# Editing a nanobody against a nitrite reductase subunit

Target, the nitrite reductase (NADH) small subunit from Acidobacteriaceae, possibly one domain of it: MSHWVRLCGVKEIPEPGSVMEVEAEGVAICLANVNGRLAALDNWCPHRRGPLGAGWIEGEAVVCPWHSWAFNTVTGIAEPPERARVDVMPVKIENDDLLVNLG

Starting nanobody: QVQLVESGGGLVQAGGSLRLSCAASGFTSSPYFMGWYRQAPGKQRELVAAIIGSDRTHYADFVKGRFTISRGNAKNTVYLQMNSLSVEDTAVYYCATAALEDDDTPGKMYWGQGTQVTVSS

The two are predicted to dock like this:
């Protein structure tokens, strides 16, 4: 079941190469701008619940600032040797808003 | 109680340099992560540089080799040496560290009050 909610306005999207934390309906989300492609991931690293949205981007991955676990922004899968994953949620731009599907 | 205090900001001409300092106190051991973030008016806070563990560093792409993060001898102090500054670097710069896990607040970060850096053309 789709459930699209507003994350932010398009003017508030992070610069290419950057991430930010956003919240929608009590869900903390890491919004990443991967060279112009927007990705939304569960904000909480499964390691020790570090905030991905306070981290950075390396290649196509968001890196948690606490212990440098990296999660692919397309699949949510941790880079080796780590074995973990985070949810990746669909996004779309509608008018001047960025929406995420929590659904 | 944990405190982070930034210093070293100020007004500088484009092409100039500043050295920011962050002193951390109230920790029982040196934090594993320490980082510098910045926020310009009307923009969101963005990572500038991080030092992880003893010597691993990361820099945002916009740094382009101009900045260097380092730890002080006491390991509870971190510096950001900023060279070749441009007007786009104008922002409030914040020091941050990861909190130790506590019962109430997973993912908690500690932030300083910020130090203003203003680069004039």
């Amino acid at each position: 079941m789709s459930h699209w909610v507003r994350l932010c306005g398009v003017k508030e999207i992070p610069e290419p190469g950057s991430v930010m934390e956003v919240e929608a309906e009590g869900v903390a989300i890491c919004l990443a701008n991967v060279n112009g492609r927007l990705a939304a991931l569960d904000n909480w690293c499964p390691h020790r619940r570090g905030p991905l949205g306070a981290g950075w981007i390396e290649g196509e991955a968001v890196v948690c600032p606490w212990h440098s676990w990296a999660f692919n922004t397309v699949t949510g899968i941790a880079e080796p040797p780590e074995r973990a994953r985070v949810d990746v949620m669909p996004v779309k731009i509608e008018n001047d808003d960025l929406l995420v599907n929590l659904g | 109680q944990v405190q982070l205090v930034e210093s070293g900001g100020g007004l500088v001409q484009a092409g100039g340099s500043l050295r920011l300092s962050c002193a951390a106190s109230g920790f029982t051991s040196s934090p594993y992560f320490m980082g510098w973030y910045r926020q310009a008016p009307g923009k969101q806070r963005e990572l500038v540089a991080a030092i992880i563990g003893s010597d691993r560093t990361h820099y945002a792409d916009f740094v382009k080799g101009r900045f260097t993060i380092s730890r002080g001898n006491a390991k509870n102090t971190v510096y950001l040496q900023m060279n070749s500054l441009s007007v786009e670097d104008t922002a409030v710069y914040y020091c941050a560290t990861a909190a130790l896990e506590d019962d109430d607040t997973p993912g908690k970060m500690y932030w300083g009050q910020g130090t203003q850096v203003t680069v004039s053309s």

The site combines target strand residues, including M20, W56 and S68, with loops spanning P46 to P51 and P65 to H67. Numbering is sequential along each chain and follows no antibody scheme. All structures and binding effects described here come from computation, and none has been measured. Each candidate is built on the running best, initially the starting nanobody, and compared with it.

## F to W at position 33, M to W at position 109

What happens when tryptophans replace binder F33, which touches target P65, and binder M109, which touches target P51 and W66?

Prediction: The candidate scores far below the running best. No reliable pose emerges. The larger rings may crowd the interface, but neither edit can be blamed individually.

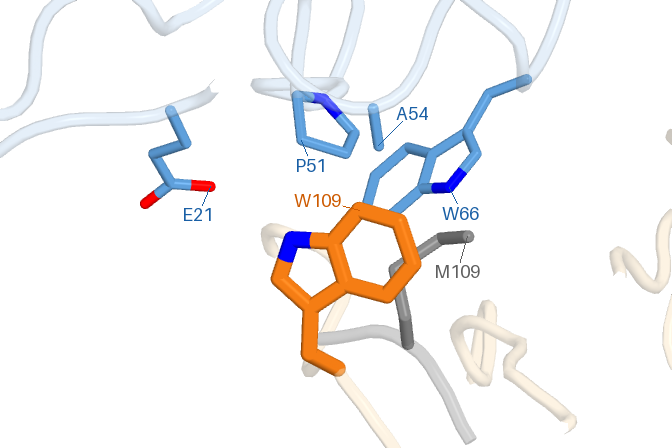
M to W at position 109, with the old side chain gray, the new one orange, and target E21, P51, A54 and W66 blue. Only one of the repeated predictions is pictured each time, with dashes for its possible hydrogen bonds; the discussion ignores those that don't recur across predictions.

## Y to K at position 32, F to H at position 33

In CDR1, binder Y32 rests on target H67 and binder F33 on target P65. How do lysine and histidine compare?

Prediction: Predicted affinity falls. Binder H33 touches target W66 and H67 and hydrogen-bonds to the W66 backbone, but binder K32 finds no lasting partner. The lost ring packing may outweigh the new bond.

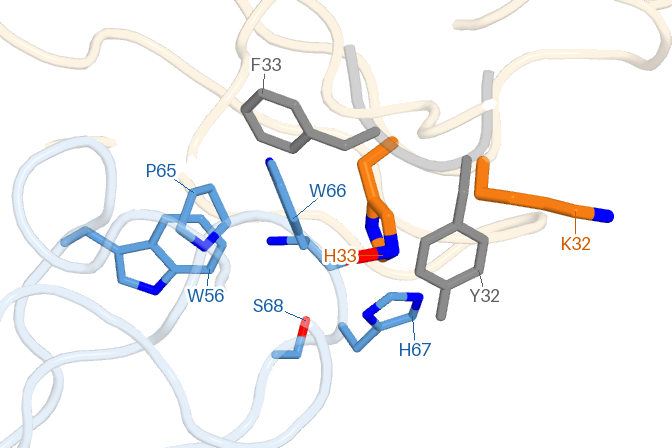
Y to K at position 32 and F to H at position 33, with target P65, W66 and H67.

## H to R at position 58

Binder H58, in CDR2, lies against target W56 and hydrogen-bonds to it. What does arginine do here?

Prediction: The edit is predicted to destabilize the complex. The pose is uncertain, leaving no contacts to explain the drop.

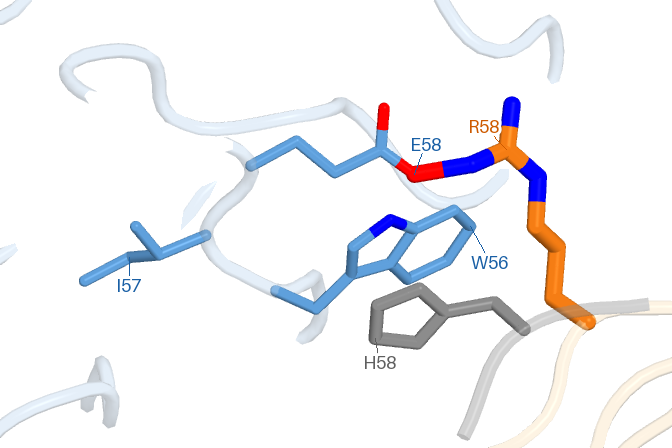
H to R at position 58, with target W56, I57 and E58.

## G to F at position 53

Binder G53, in CDR2, makes no consistent contact with the target. What follows from giving it a phenyl ring?

Prediction: The candidate scores about level with the running best and is not kept. F53 finds no partner either. Binder I52 loses its packing on target W56, and binder R56 and H58 lose their hydrogen bonds, at little apparent cost.

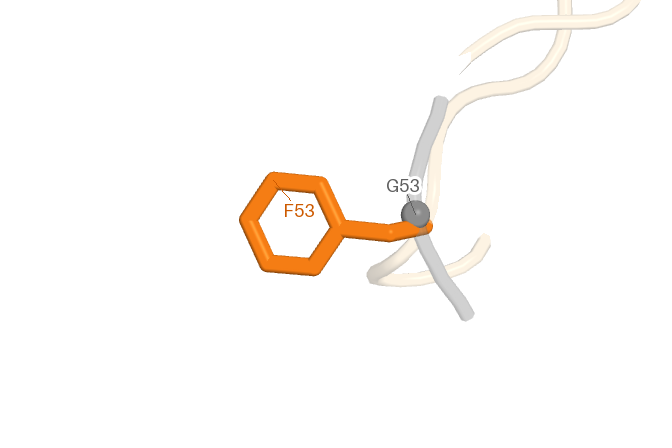
G to F at position 53, with no target residue near enough to draw.

## F to P at position 33

How does proline fare in place of binder F33, whose ring meets target P65?

Prediction: It scores below the running best, with no dependable pose. Proline removes the aromatic ring and constrains the backbone, and either change could unsettle CDR1.

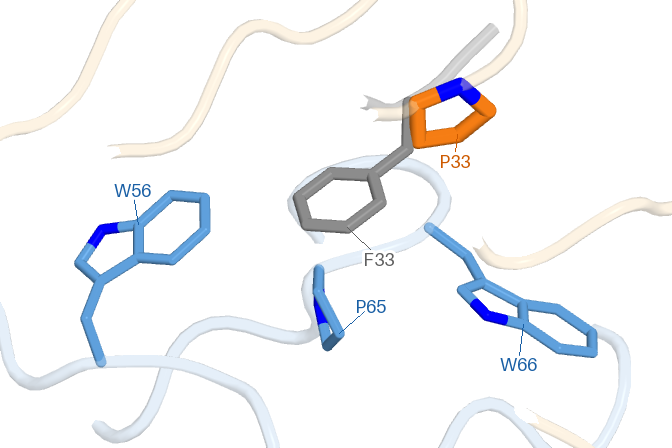
F to P at position 33, with target W56, P65 and W66.

## F to L at position 33, R to L at position 56

Binder F33 contacts target P65, while binder R56 forms a salt bridge to target E58 and a hydrogen bond to target S68. What if both become leucine?

Prediction: Predicted affinity falls sharply, and the binder cannot be placed reliably. Leucine offers neither a flat ring nor a charge, though which loss matters more is unresolved.

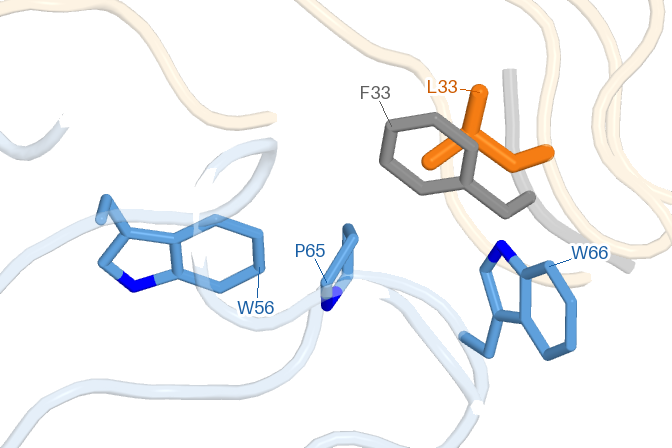
F to L at position 33, with target W56, P65 and W66.

## I to L at position 52

Binder I52, in CDR2, leans on target W56. How does its isomer leucine compare?

Prediction: Predicted affinity is essentially unchanged, and isoleucine stays. L52 only grazes target P65, W66 and S68, apparently an even trade for the W56 contact.

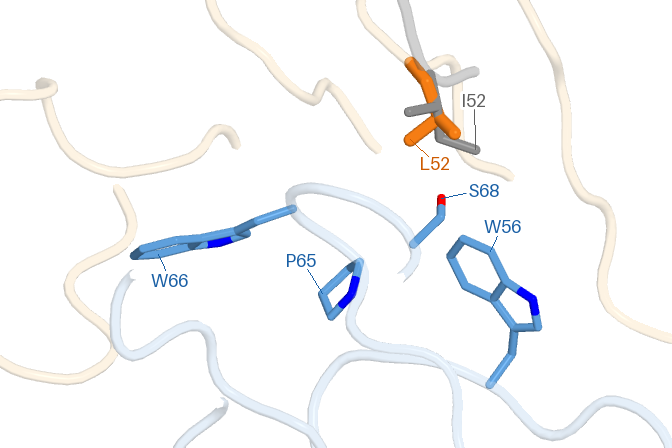
I to L at position 52, with target W56, P65, W66 and S68.

## A to L at position 98

In CDR3, binder A98 sits against target W66. What does leucine do there?

Prediction: The edit is predicted to destabilize the complex greatly, and no clear pose results. A plausible reason is that the space beside target W66 fits a methyl group and little more.

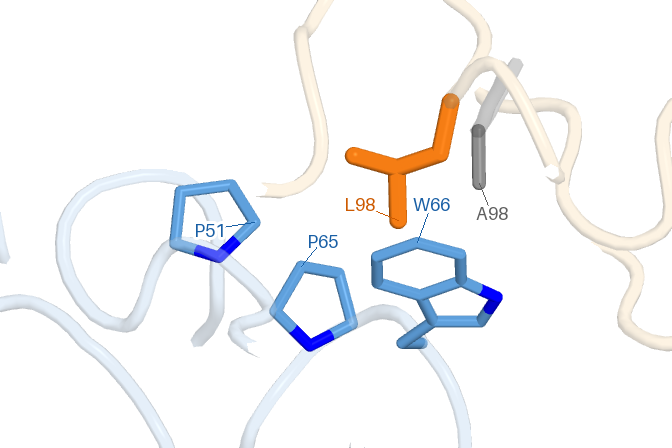
A to L at position 98, with target P51, P65 and W66.

## A to T at position 50

Binder A50, in CDR2, just brushes target W56. What is the effect of threonine?

Prediction: The candidate roughly ties with the running best and is set aside. T50 touches target W56 just as lightly, so it seems to add little. Binder I52 loses contact with that ring, and binder R56 loses its hydrogen bond to target S68.

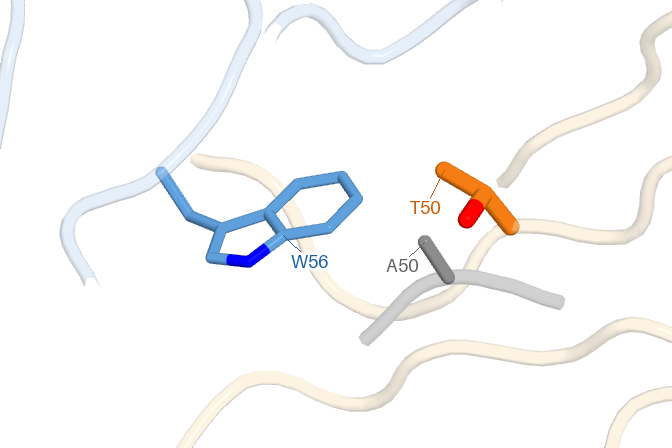
A to T at position 50, with target W56.

## P to W at position 106

Binder P106, in CDR3, rests against target R49. What happens with tryptophan?

Prediction: Predicted affinity rises, and this becomes the running best. W106 lies against both target R48 and R49, and a broad aromatic face generally suits arginine's flat, charged tip. The surrounding binder loop also engages target R48: L100 packs against it, T105 gains a backbone hydrogen bond, and G107 moves its backbone bond there from target R49. Both the ring and the removal of proline's constraint may contribute.

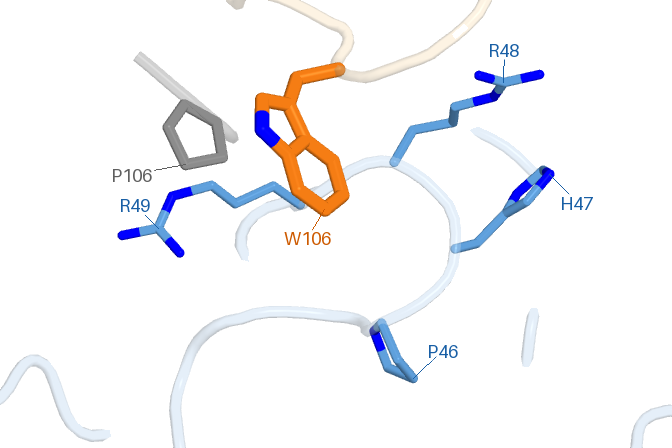
P to W at position 106, the old binder overlaid on the new pose, with target P46, H47, R48 and R49.

## F to Y at position 33

Binder F33 now contacts target P65 and W66. What does tyrosine's added hydroxyl change?

Prediction: The candidate scores far below the running best. Y33 keeps those partners, but the pose shifts. Binder Q44 reaches target E12, while binder I52, R56 and L100 lose their contacts with target W56, E58 and R48, respectively. Accommodating the hydroxyl may displace the binder, consistent with a close fit around phenylalanine.

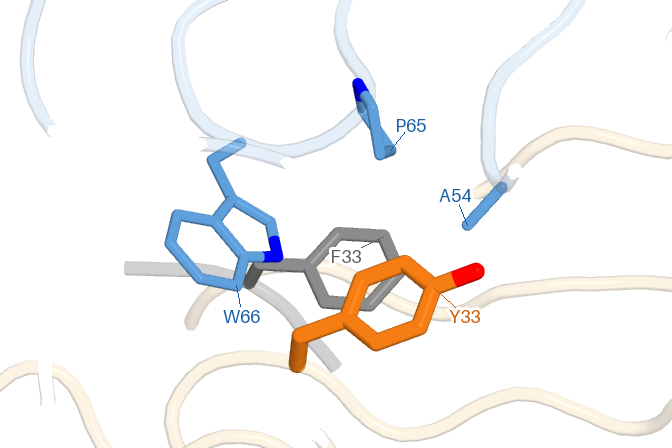
F to Y at position 33, with target A54, P65 and W66.

## H to L at position 58

In the running best, binder H58 lies against target W56. How does leucine fare there?

Prediction: Predicted affinity falls steeply, and no trustworthy pose is available to show why. Together with the arginine result, this suggests that histidine suits the present surroundings.

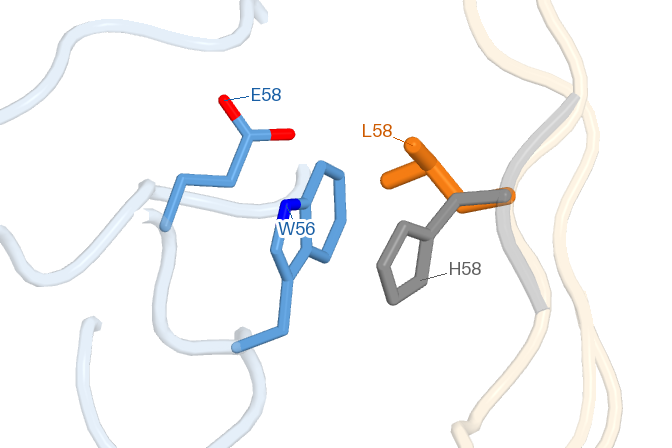
H to L at position 58, the candidate overlaid on the earlier pose, with target W56 and E58.

## L to D at position 100

Binder L100, in CDR3, packs against target R48. What happens with a negatively charged aspartate?

Prediction: The edit is predicted to destabilize the complex. D100 makes no persistent contact, binder T105 loses its backbone bond to target R48, and binder R56 loses its salt bridge to target E58. Nonpolar packing seems more useful here than an opposite charge that finds no partner.

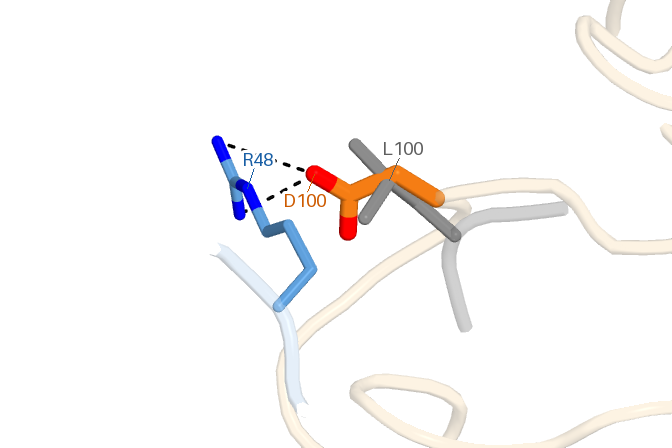
L to D at position 100, with target R48.

## I to Q at position 52

What if binder I52, still touching target W56, becomes a polar glutamine?

Prediction: The candidate scores far above the running best and replaces it, carrying W106 along. Q52 hydrogen-bonds to target S68 and the backbone of target P65. Its amide probably satisfies polar groups that neither isoleucine nor leucine can. The gain comes despite loss of the salt bridge between binder R56 and target E58.

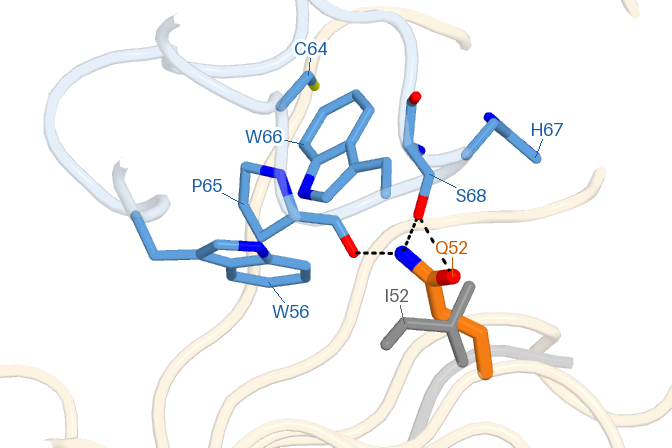
I to Q at position 52, with target W56, P65, W66 and S68.

## Y to F at position 32, H to L at position 58

Binder Y32 touches target H67, and binder H58 touches target W56. How do the less polar phenylalanine and leucine fare together?

Prediction: The pair is predicted to stabilize the complex, and both edits join the running best. F32 contacts target W66 as well as H67, while L58 stays on target W56. Elsewhere, binder K43 gains a salt bridge to target E15, binder Q44 meets target P14, and binder D104 makes a backbone hydrogen bond to target R48.

Neither edit can take sole credit. Since L58 alone scores poorly in the earlier background, its effect probably depends on binder Q52, F32 or both.

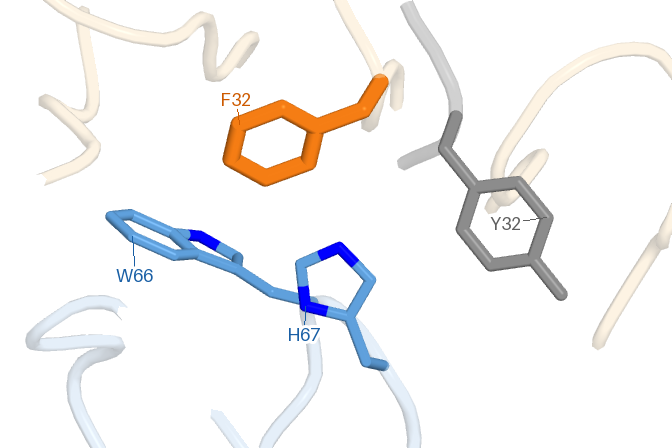
Y to F at position 32, with target W66 and H67.

## Q to I at position 52, L to H at position 58

Binder Q52 now touches target W66 and hydrogen-bonds to target S68 and the P65 and W66 backbone, while binder L58 rests on target W56. What happens when both revert to their starting residues?

Prediction: Predicted affinity falls, so Q52 and L58 remain. I52 and H58 both settle against target W56, glutamine's hydrogen bonds vanish, and binder K43 loses its salt bridge to target E15. The missing amide is a likely cause, given its earlier effect alone, though position 58 may contribute.

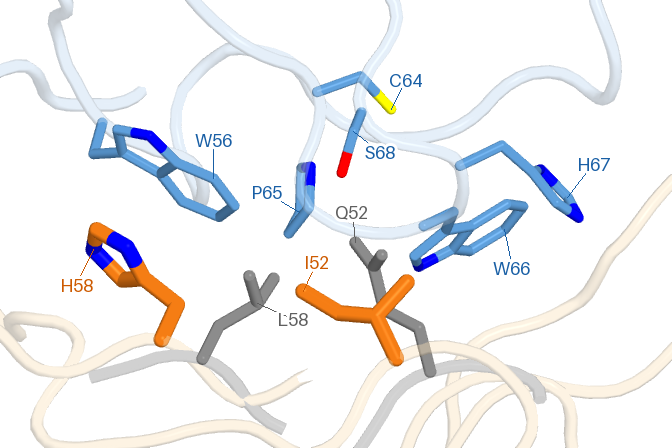
Q to I at position 52 and L to H at position 58, with target W56, P65, W66 and S68.

## The overall best design

The best design scores far above the start and has a confidently predicted interface. It carries Y to F at position 32, I to Q at position 52, H to L at position 58 and P to W at position 106.

Its sequence: QVQLVESGGGLVQAGGSLRLSCAASGFTSSPFFMGWYRQAPGKQRELVAAIQGSDRTLYADFVKGRFTISRGNAKNTVYLQMNSLSVEDTAVYYCATAALEDDDTWGKMYWGQGTQVTVSS

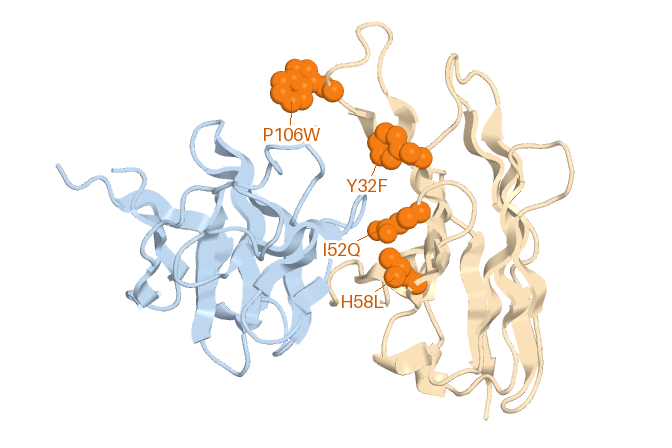
The whole final complex, with the target pale blue, the binder pale orange and side chains that differ from the start as orange spheres.

## What does this target want from a binder?

Around target P65 to S68, the predictions favor close packing with a well-placed polar group. Binder Q52 supplies an amide for hydrogen bonding, F32 and F33 supply rings, and A98 stays small beside target W66. Binder M109 spans target P51 and W66.

At target R48 and R49, they favor a large aromatic at binder position 106 and nonpolar L100, supported by backbone hydrogen bonds involving binder D104, T105 and G107.

Target W56 is covered by binder L47 and L58, although L58 is favored only alongside Q52 and F32. The framework adds contacts that no edit tests directly: binder Y37 with target A54, binder K43 with target E15, and binder Q44 with target P14, S18 and M20.

On the binder, the predictions argue against replacing F33, even with tyrosine, and against leucine at position 98, aspartate at position 100 or arginine at position 58. Overall, they favor shape fit and hydrogen bonds to the target's loops over added charge.